# Designing a minibinder for a DUF4145 domain-containing protein

The target is a DUF4145 domain-containing protein from a candidate division SR1 bacterium.

Target sequence: MPHTDMSESVKKIYNEARDIAGKSPRAAAALLRLALEKLTEELGETEGALNTRIGNLKKKGLPERAIQALDIVRITANEGASHLRQIDLTGSDNAEIVNQLFFLLNFIVEHVITVNNQLDAMYANLPPDKKQGIVDRDKQS

Starting binder: SKREAEALRALILRHLVREKLGEDDDIDDDDLEEEAQESLSDEDKEKLDAEFEAGDFDGMTDVLRDAAEAFVKARQ

Predicted starting complex, target first:
């Protein structure tokens, strides 16, 4: 199931990938790579290859585990890379690998969007004088 | 397979075209998918079939991004 905090645009691609995954794990993986492109766009990276976008997101301070998940999806969803064949060396089928990609997309949304939204809400509810104290501390350092 | 390749490129192309058209164009997604896919040249279809069989999904997306741009420009 797509994460509830996933945008409608990303959810649409996710759901279409889910619908085709039983018939074509390869097509599902390709759609999930497209979903990742859209997600990075929504996170503020609208230009360039996914590798470059993810590097820029790392520089912007996204959590390391989210960056790792982004890179796993980027590399694994591209069948031109040897990673799918290496991951599948133990006889696992492509459906299992694709299910991991669905999980990783939800993981990224949770740790980049959901957690930040919750923290923003909690921080916004702090008393204004205490928030001003934080601002004053960070200016003087 | 050829059916898989057709299904995948139709979905990708529709998403790419919708991105460029945005919310200002209220064409139905099923109509958009059909019209955009019909705009693909035989040359592009052959290339997309080969890229799908090779697992070159980055190559497929590059072809389809160019096709989406052309479709949107022709629509204006």

Every structure and outcome here is a model prediction, not an experimental result.

## Ala67 to Asn

The binder's Ala67, on helix 4, makes no steady contact with the target. Swapping it for Asn leaves predicted affinity essentially unchanged. Asn67 also stays clear of the interface, and the starting design remains the baseline, the best design so far.

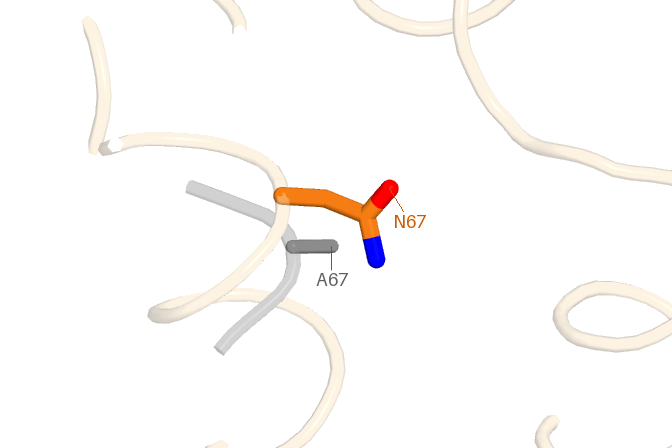
Ala67 to Asn, with no target residue close enough to draw; close-ups show the old side chain gray, the new orange and target residues blue. In every panel, a dashed line is a polar contact in that particular model; the text goes by what most predictions agree on, which may be fewer bonds.

## Leu8 to Phe

Leu8, on binder helix 1, packs against the target's Ala27, Ala30 and Leu31. With Phe here, the candidate is a far looser predicted binder than the baseline. It has no reliable docked position, and I suspect the rigid ring is too bulky for this patch.

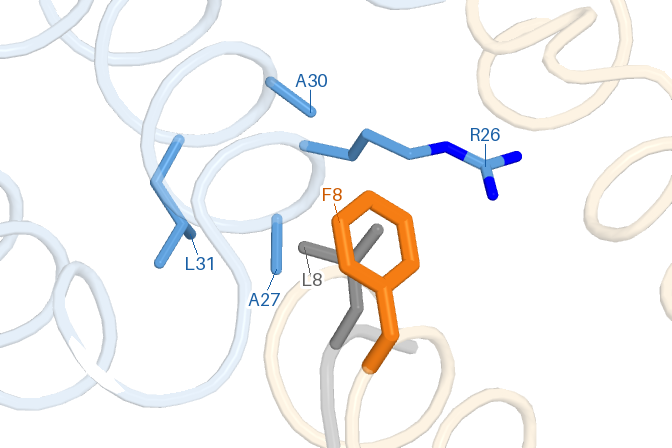
Leu8 to Phe, with target Arg26, Ala27, Ala30 and Leu31.

## Asp28 to Ser

Asp28 lies in a binder loop and has no lasting target contact. The predicted outcome of swapping it for Ser is an improvement, making this the new baseline. Ser28 stays off the target too, so contacts don't explain the gain, though removing a charge from this very acidic stretch may help.

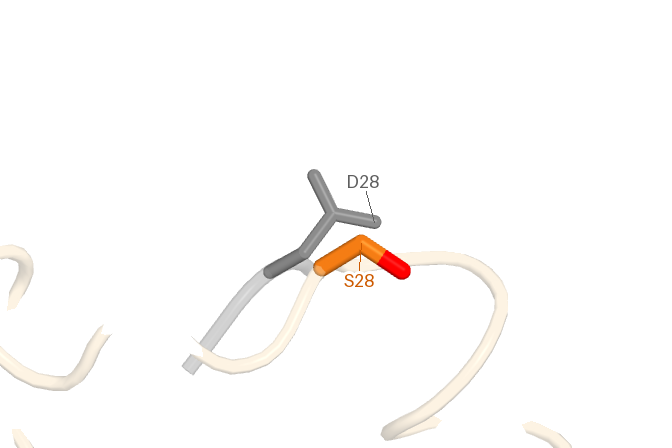
Asp28 to Ser, with no target residue in drawing range.

## Asp58 to Phe

On binder helix 4, Asp58 forms a salt bridge with target Arg33 while sitting near the like-charged Glu37. Swapping it for Phe is predicted to weaken binding. The complex becomes uncertain, probably because a nonpolar ring cannot replace the charge pairing with Arg33.

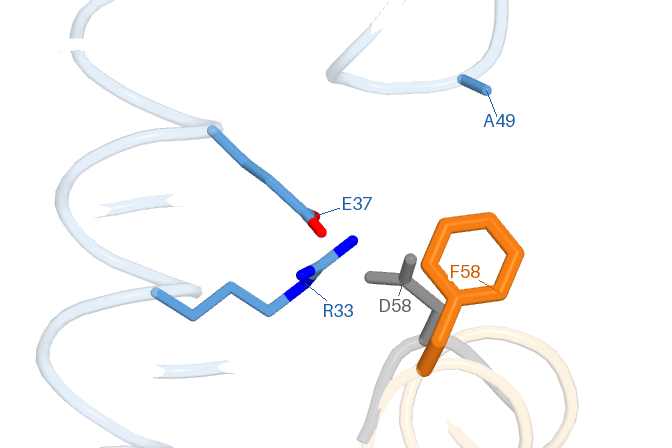
Asp58 to Phe, with target Arg33, Glu37 and Ala49.

## His15 to Tyr

His15, on binder helix 1, lies against the target's Lys12, Ile13 and Leu34 and hydrogen-bonds to its Glu16. In the Tyr variant, modelled binding is weaker than in the baseline. No dependable arrangement emerges. The longer Tyr may be unable to fit the site and reach Glu16 at once.

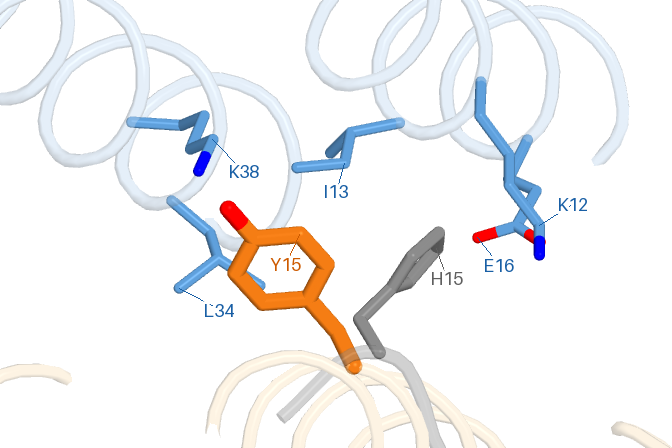
His15 to Tyr, with target Lys12, Ile13, Glu16, Leu34 and Lys38.

## Asp56 to Tyr

The binder's loop residue Asp56 has no steady partner on the target. Changing it to Tyr makes little difference to expected affinity. The ring only grazes target Asn78, presumably burying too little surface to matter, and the baseline stands.

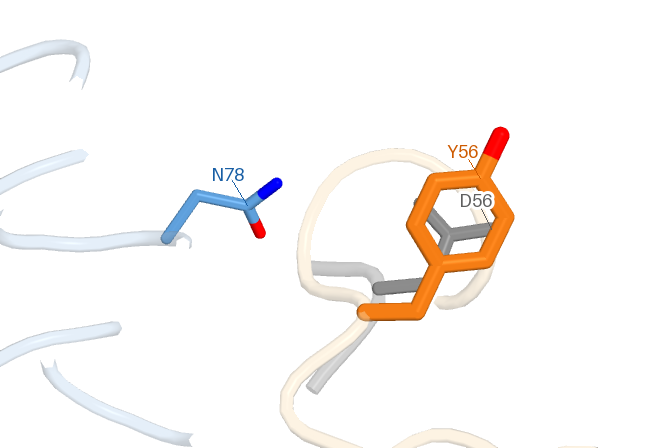
Asp56 to Tyr, with target Asn78.

## Leu11 to Trp

Leu11, on binder helix 1, rests against target Leu31. The candidate with Trp here is predicted to bind more loosely than the baseline.

Trp11 packs against the target's Ile13, Glu16 and Leu31 and hydrogen-bonds to Glu16. However, binder Arg14 loses its salt bridge to Glu16 and moves away from target Lys12, as does binder His15. The large ring seems to win its contacts at its neighbors' expense.

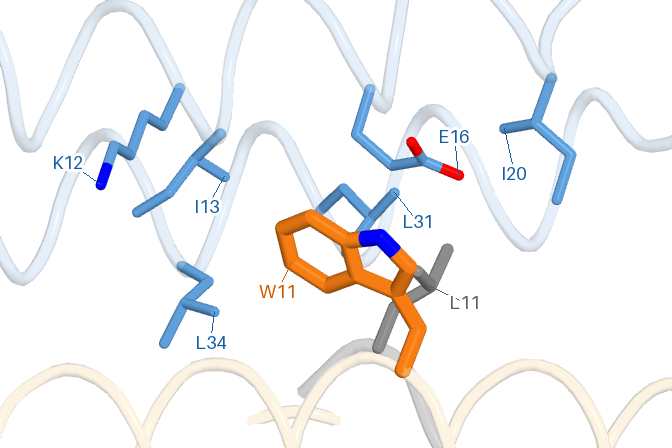
Leu11 to Trp, with target Lys12, Ile13, Glu16 and Leu31 among the residues drawn.

## Glu19 to Ile and Phe57 to Met

Glu19, on binder helix 1, pairs with target Lys38 near the like-charged Glu41, while Phe57, on helix 4, packs against target Ala30. Together, Glu19 to Ile and Phe57 to Met bring a predicted loss of binding.

Ile19 trades the salt bridge for packing on target Ile13, and Met57 only brushes target Arg26, Ala30 and Asn78. Binder His15 gains packing on target Glu16 and Leu31, but binder Arg18 approaches the like-charged target Lys12. The binder's Glu4 and Leu8 also lose hold of target Ser24 and Ala30, respectively. Either swap could be responsible.

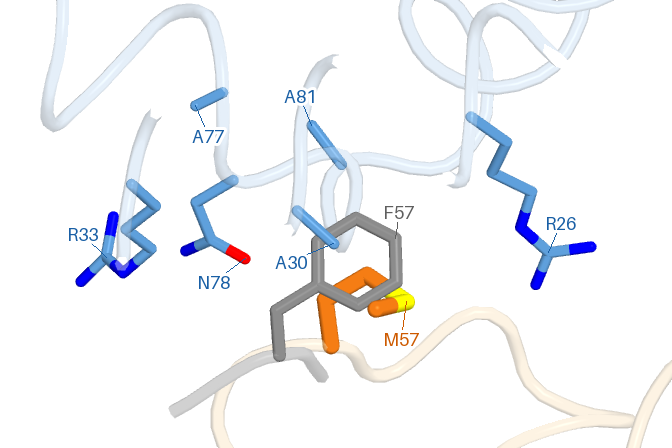
Phe57 to Met, with target Arg26, Ala30, Arg33, Ala77, Asn78 and Ala81.

## Glu4 to Asp

Near the start of binder helix 1, Glu4 leans on target Ser24 and hydrogen-bonds to it. Shortening it to Asp is predicted to weaken binding. Asp4 hardly reaches Ser24, and binder Glu53 loses a backbone hydrogen bond to target Arg26. The shorter acid may hold its charge near the interface without a good partner.

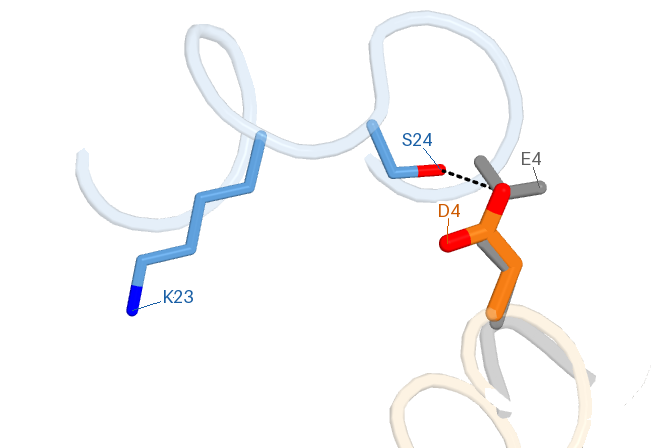
Glu4 to Asp, with target Lys23 and Ser24.

## Glu4 to Phe

The same Glu4, bonded to target Ser24, now becomes Phe. In this variant, computed binding is far weaker than in the baseline. The binder finds no convincing placement, perhaps because the ring crowds the target's Ser24 loop.

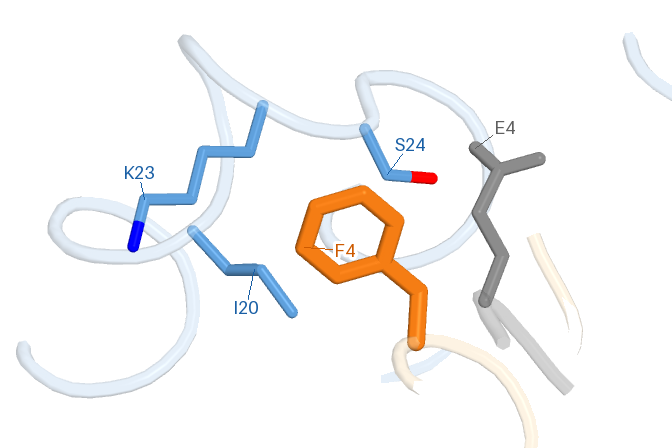
Glu4 to Phe, with target Ile20, Lys23 and Ser24.

## Leu8 to Ala

Binder Leu8, lying against the target's Ala27, Ala30 and Leu31, is trimmed to Ala. The change greatly increases predicted affinity and becomes the baseline.

Ala8 packs only against Ala27, but the binder's Phe52 now meets Ala27 too, and its Phe57 reaches target Ala29. Binder Asp58 also leaves its unfavorable approach to target Glu37. Given the Phe result at position 8, I infer that a small side chain lets the binder settle closer to this alanine-rich helix.

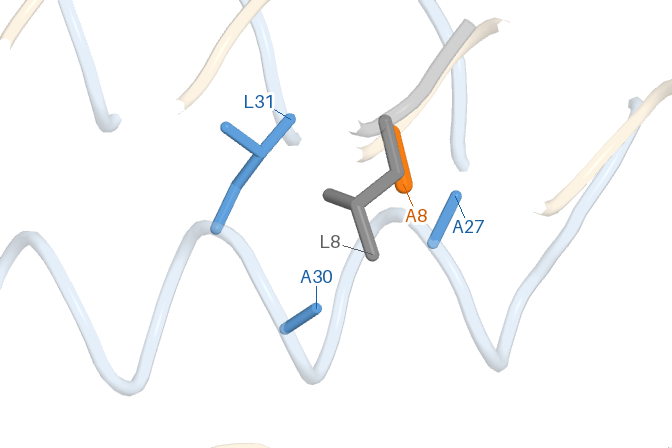
Leu8 to Ala, with target Ala27, Ala30 and Leu31.

## Ile12 to Thr

Ile12, on binder helix 1, packs against target Leu34. With Thr here, the candidate is a looser predicted binder than the baseline. Thr12 still meets Leu34, but binder Phe57 loses its packing on target Arg26. A smaller, polar side chain probably suits this hydrophobic spot less well.

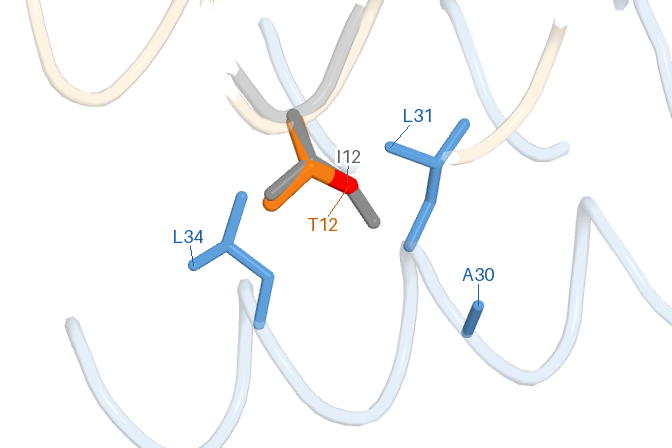
Ile12 to Thr, with target Ala30, Leu31 and Leu34.

## Arg14 to Gln and Gly55 to Tyr

Arg14, on binder helix 1, forms a salt bridge with target Glu16 close to the like-charged Lys12. The binder's loop residue Gly55 skims target Arg26, Asn78 and Gly80. The predicted outcome of Arg14 to Gln with Gly55 to Tyr is a large loss.

The model cannot place this candidate reliably. Gln gives up the charge pair, and Tyr may crowd the loop, but their effects cannot be separated.

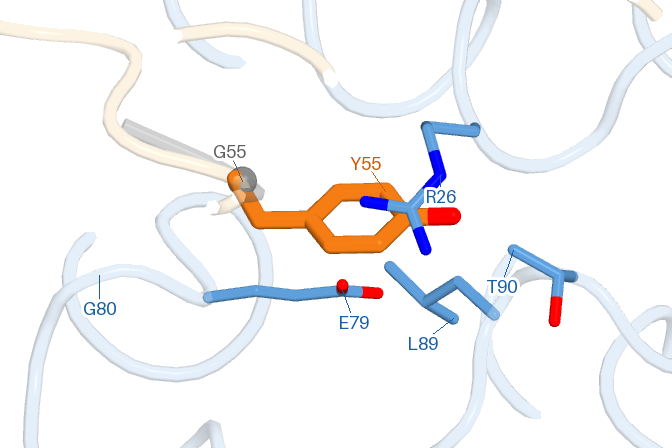
Gly55 to Tyr, laid onto the earlier design's pose, with target Arg26, Glu79, Gly80, Leu89 and Thr90.

## Glu4 to Ala

Binder Glu4 still touches and hydrogen-bonds to target Ser24. Swapping it for Ala is predicted to leave binding about the same, so the baseline keeps Glu.

Ala4 makes only glancing contact with target Ser24 and Ala27. The hydrogen bond therefore looks dispensable, at least with Ala8 present. Asp and Phe may have cost more through what they introduced than what they removed.

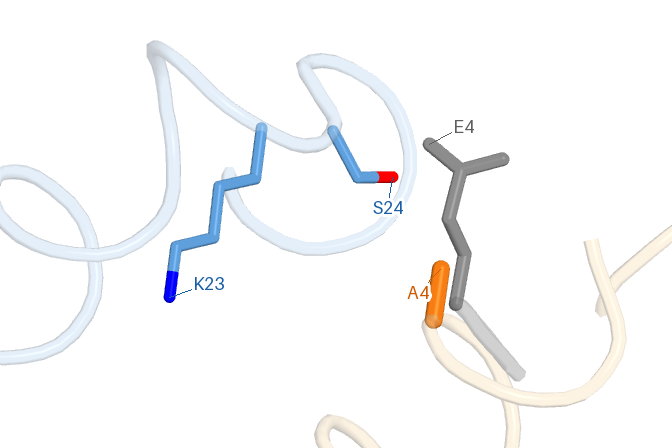
Glu4 to Ala, with target Lys23 and Ser24.

## Ala7 to Ile

Ala7, on binder helix 1, just brushes target Ile20. In the Ile variant, modelled binding is about as strong as in the baseline. Ile7 makes no steady target contact, so the extra bulk apparently goes unused, and Ala stays.

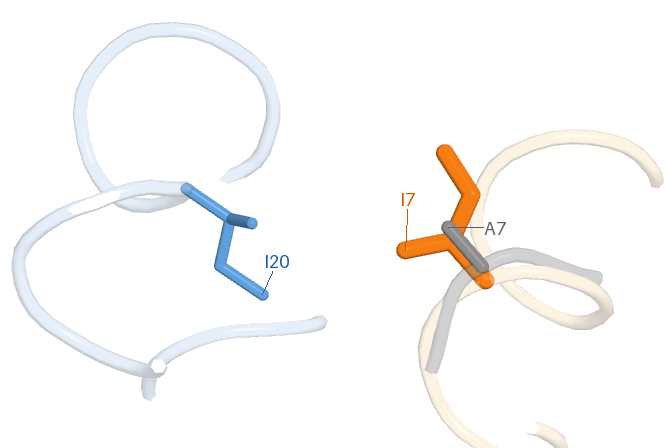
Ala7 to Ile, with target Ile20.

## Leu11 to Met and Ala54 to Ser

Binder Leu11 packs against target Leu31, and Ala54, on helix 3, lightly touches target Arg26. Together, Leu11 to Met and Ala54 to Ser increase predicted affinity, and both enter the baseline.

Met11 keeps the Leu31 contact, and its flexible chain may fit more easily than Trp did. Ser54 gains a backbone hydrogen bond with target Ser82. Neither swap is tested alone, so the credit belongs to the pair.

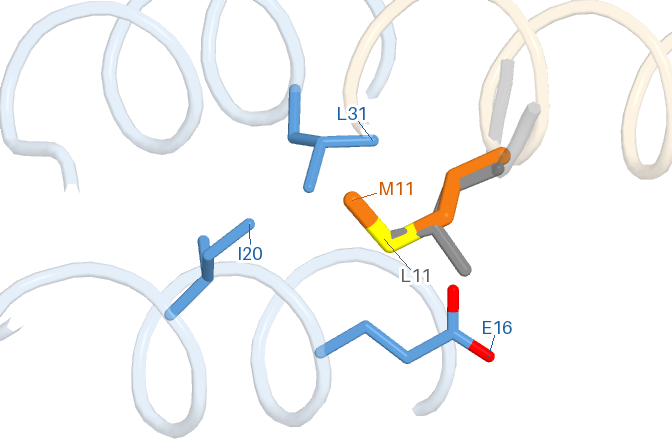
Leu11 to Met, with target Glu16, Ile20 and Leu31.

## Gly59 to Glu

Gly59, on binder helix 4, has no persistent target contact. The candidate with Glu here is predicted to bind about as tightly as the baseline. The added acid finds no partner on the target and is not kept.

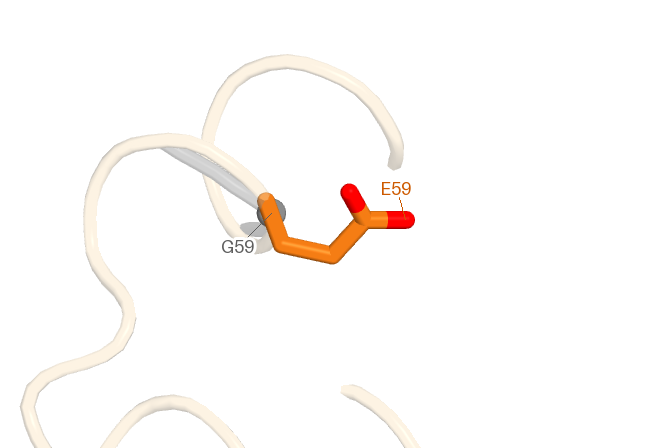
Gly59 to Glu, with no target residue near enough to draw.

## Asp26 to Pro

The binder's Asp26 sits in a loop, without steady target contact. The predicted outcome of swapping it for Pro is essentially no change. Pro26 also stays off the interface, any loop stiffening brings no evident benefit, and the baseline stands.

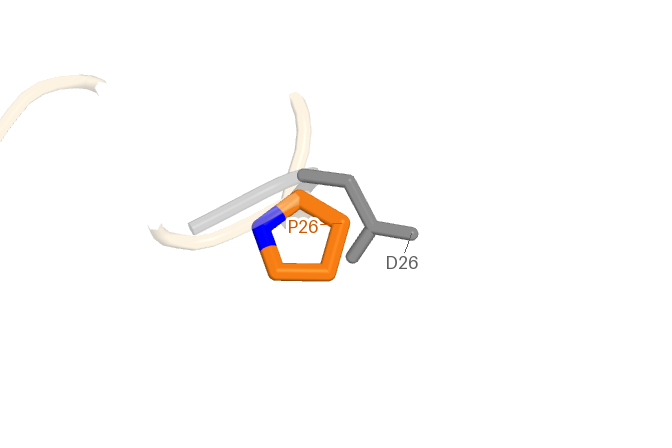
Asp26 to Pro, with no target residue within drawing distance.

## The resulting design

The best design carries Leu8 to Ala, Leu11 to Met, Asp28 to Ser and Ala54 to Ser. It is predicted to bind far better than the start, with a confidently modelled interface.

Final binder: SKREAEAARAMILRHLVREKLGEDDDISDDDLEEEAQESLSDEDKEKLDAEFESGDFDGMTDVLRDAAEAFVKARQ

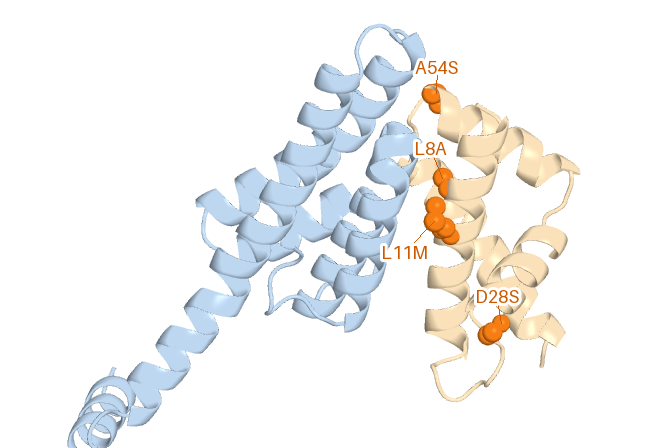
The whole final complex, with the target pale blue, the binder pale orange and side chains that differ from the start as orange spheres.

## What this target wants

The predictions favor close nonpolar packing along the target helix spanning Ala27 to Leu34. Binder position 8 should be small, with Ala facing target Ala27. Positions 11 and 12 suit medium hydrophobic side chains, Met or Leu against target Leu31 and Ile against Ala30 and Leu34. In the final model, binder Phe52 lies against target Arg26 and Ala27, while Phe57 covers target Arg26, Ala29, Ala30, Arg33, Ala77 and Ala81.

Around this core, the models favor complementary polar groups. Binder Arg14 and His15 engage target Glu16, and binder Arg65 pairs with target Glu37. The binder's acids Glu19, Asp29, Glu53 and Asp58 meet target Lys38, Lys12, Arg26 and Arg33, respectively, though of these only Asp58 is tested alone. Position 4 accepts Glu or Ala.

The predictions argue against Phe at binder positions 4, 8 and 58, Trp at 11, Tyr at 15, Asp at 4 and Thr at 12. Swaps outside the interface mostly change little, with Ser28 the exception. Overall, they favor making room for the helices to meet over adding bulk between them.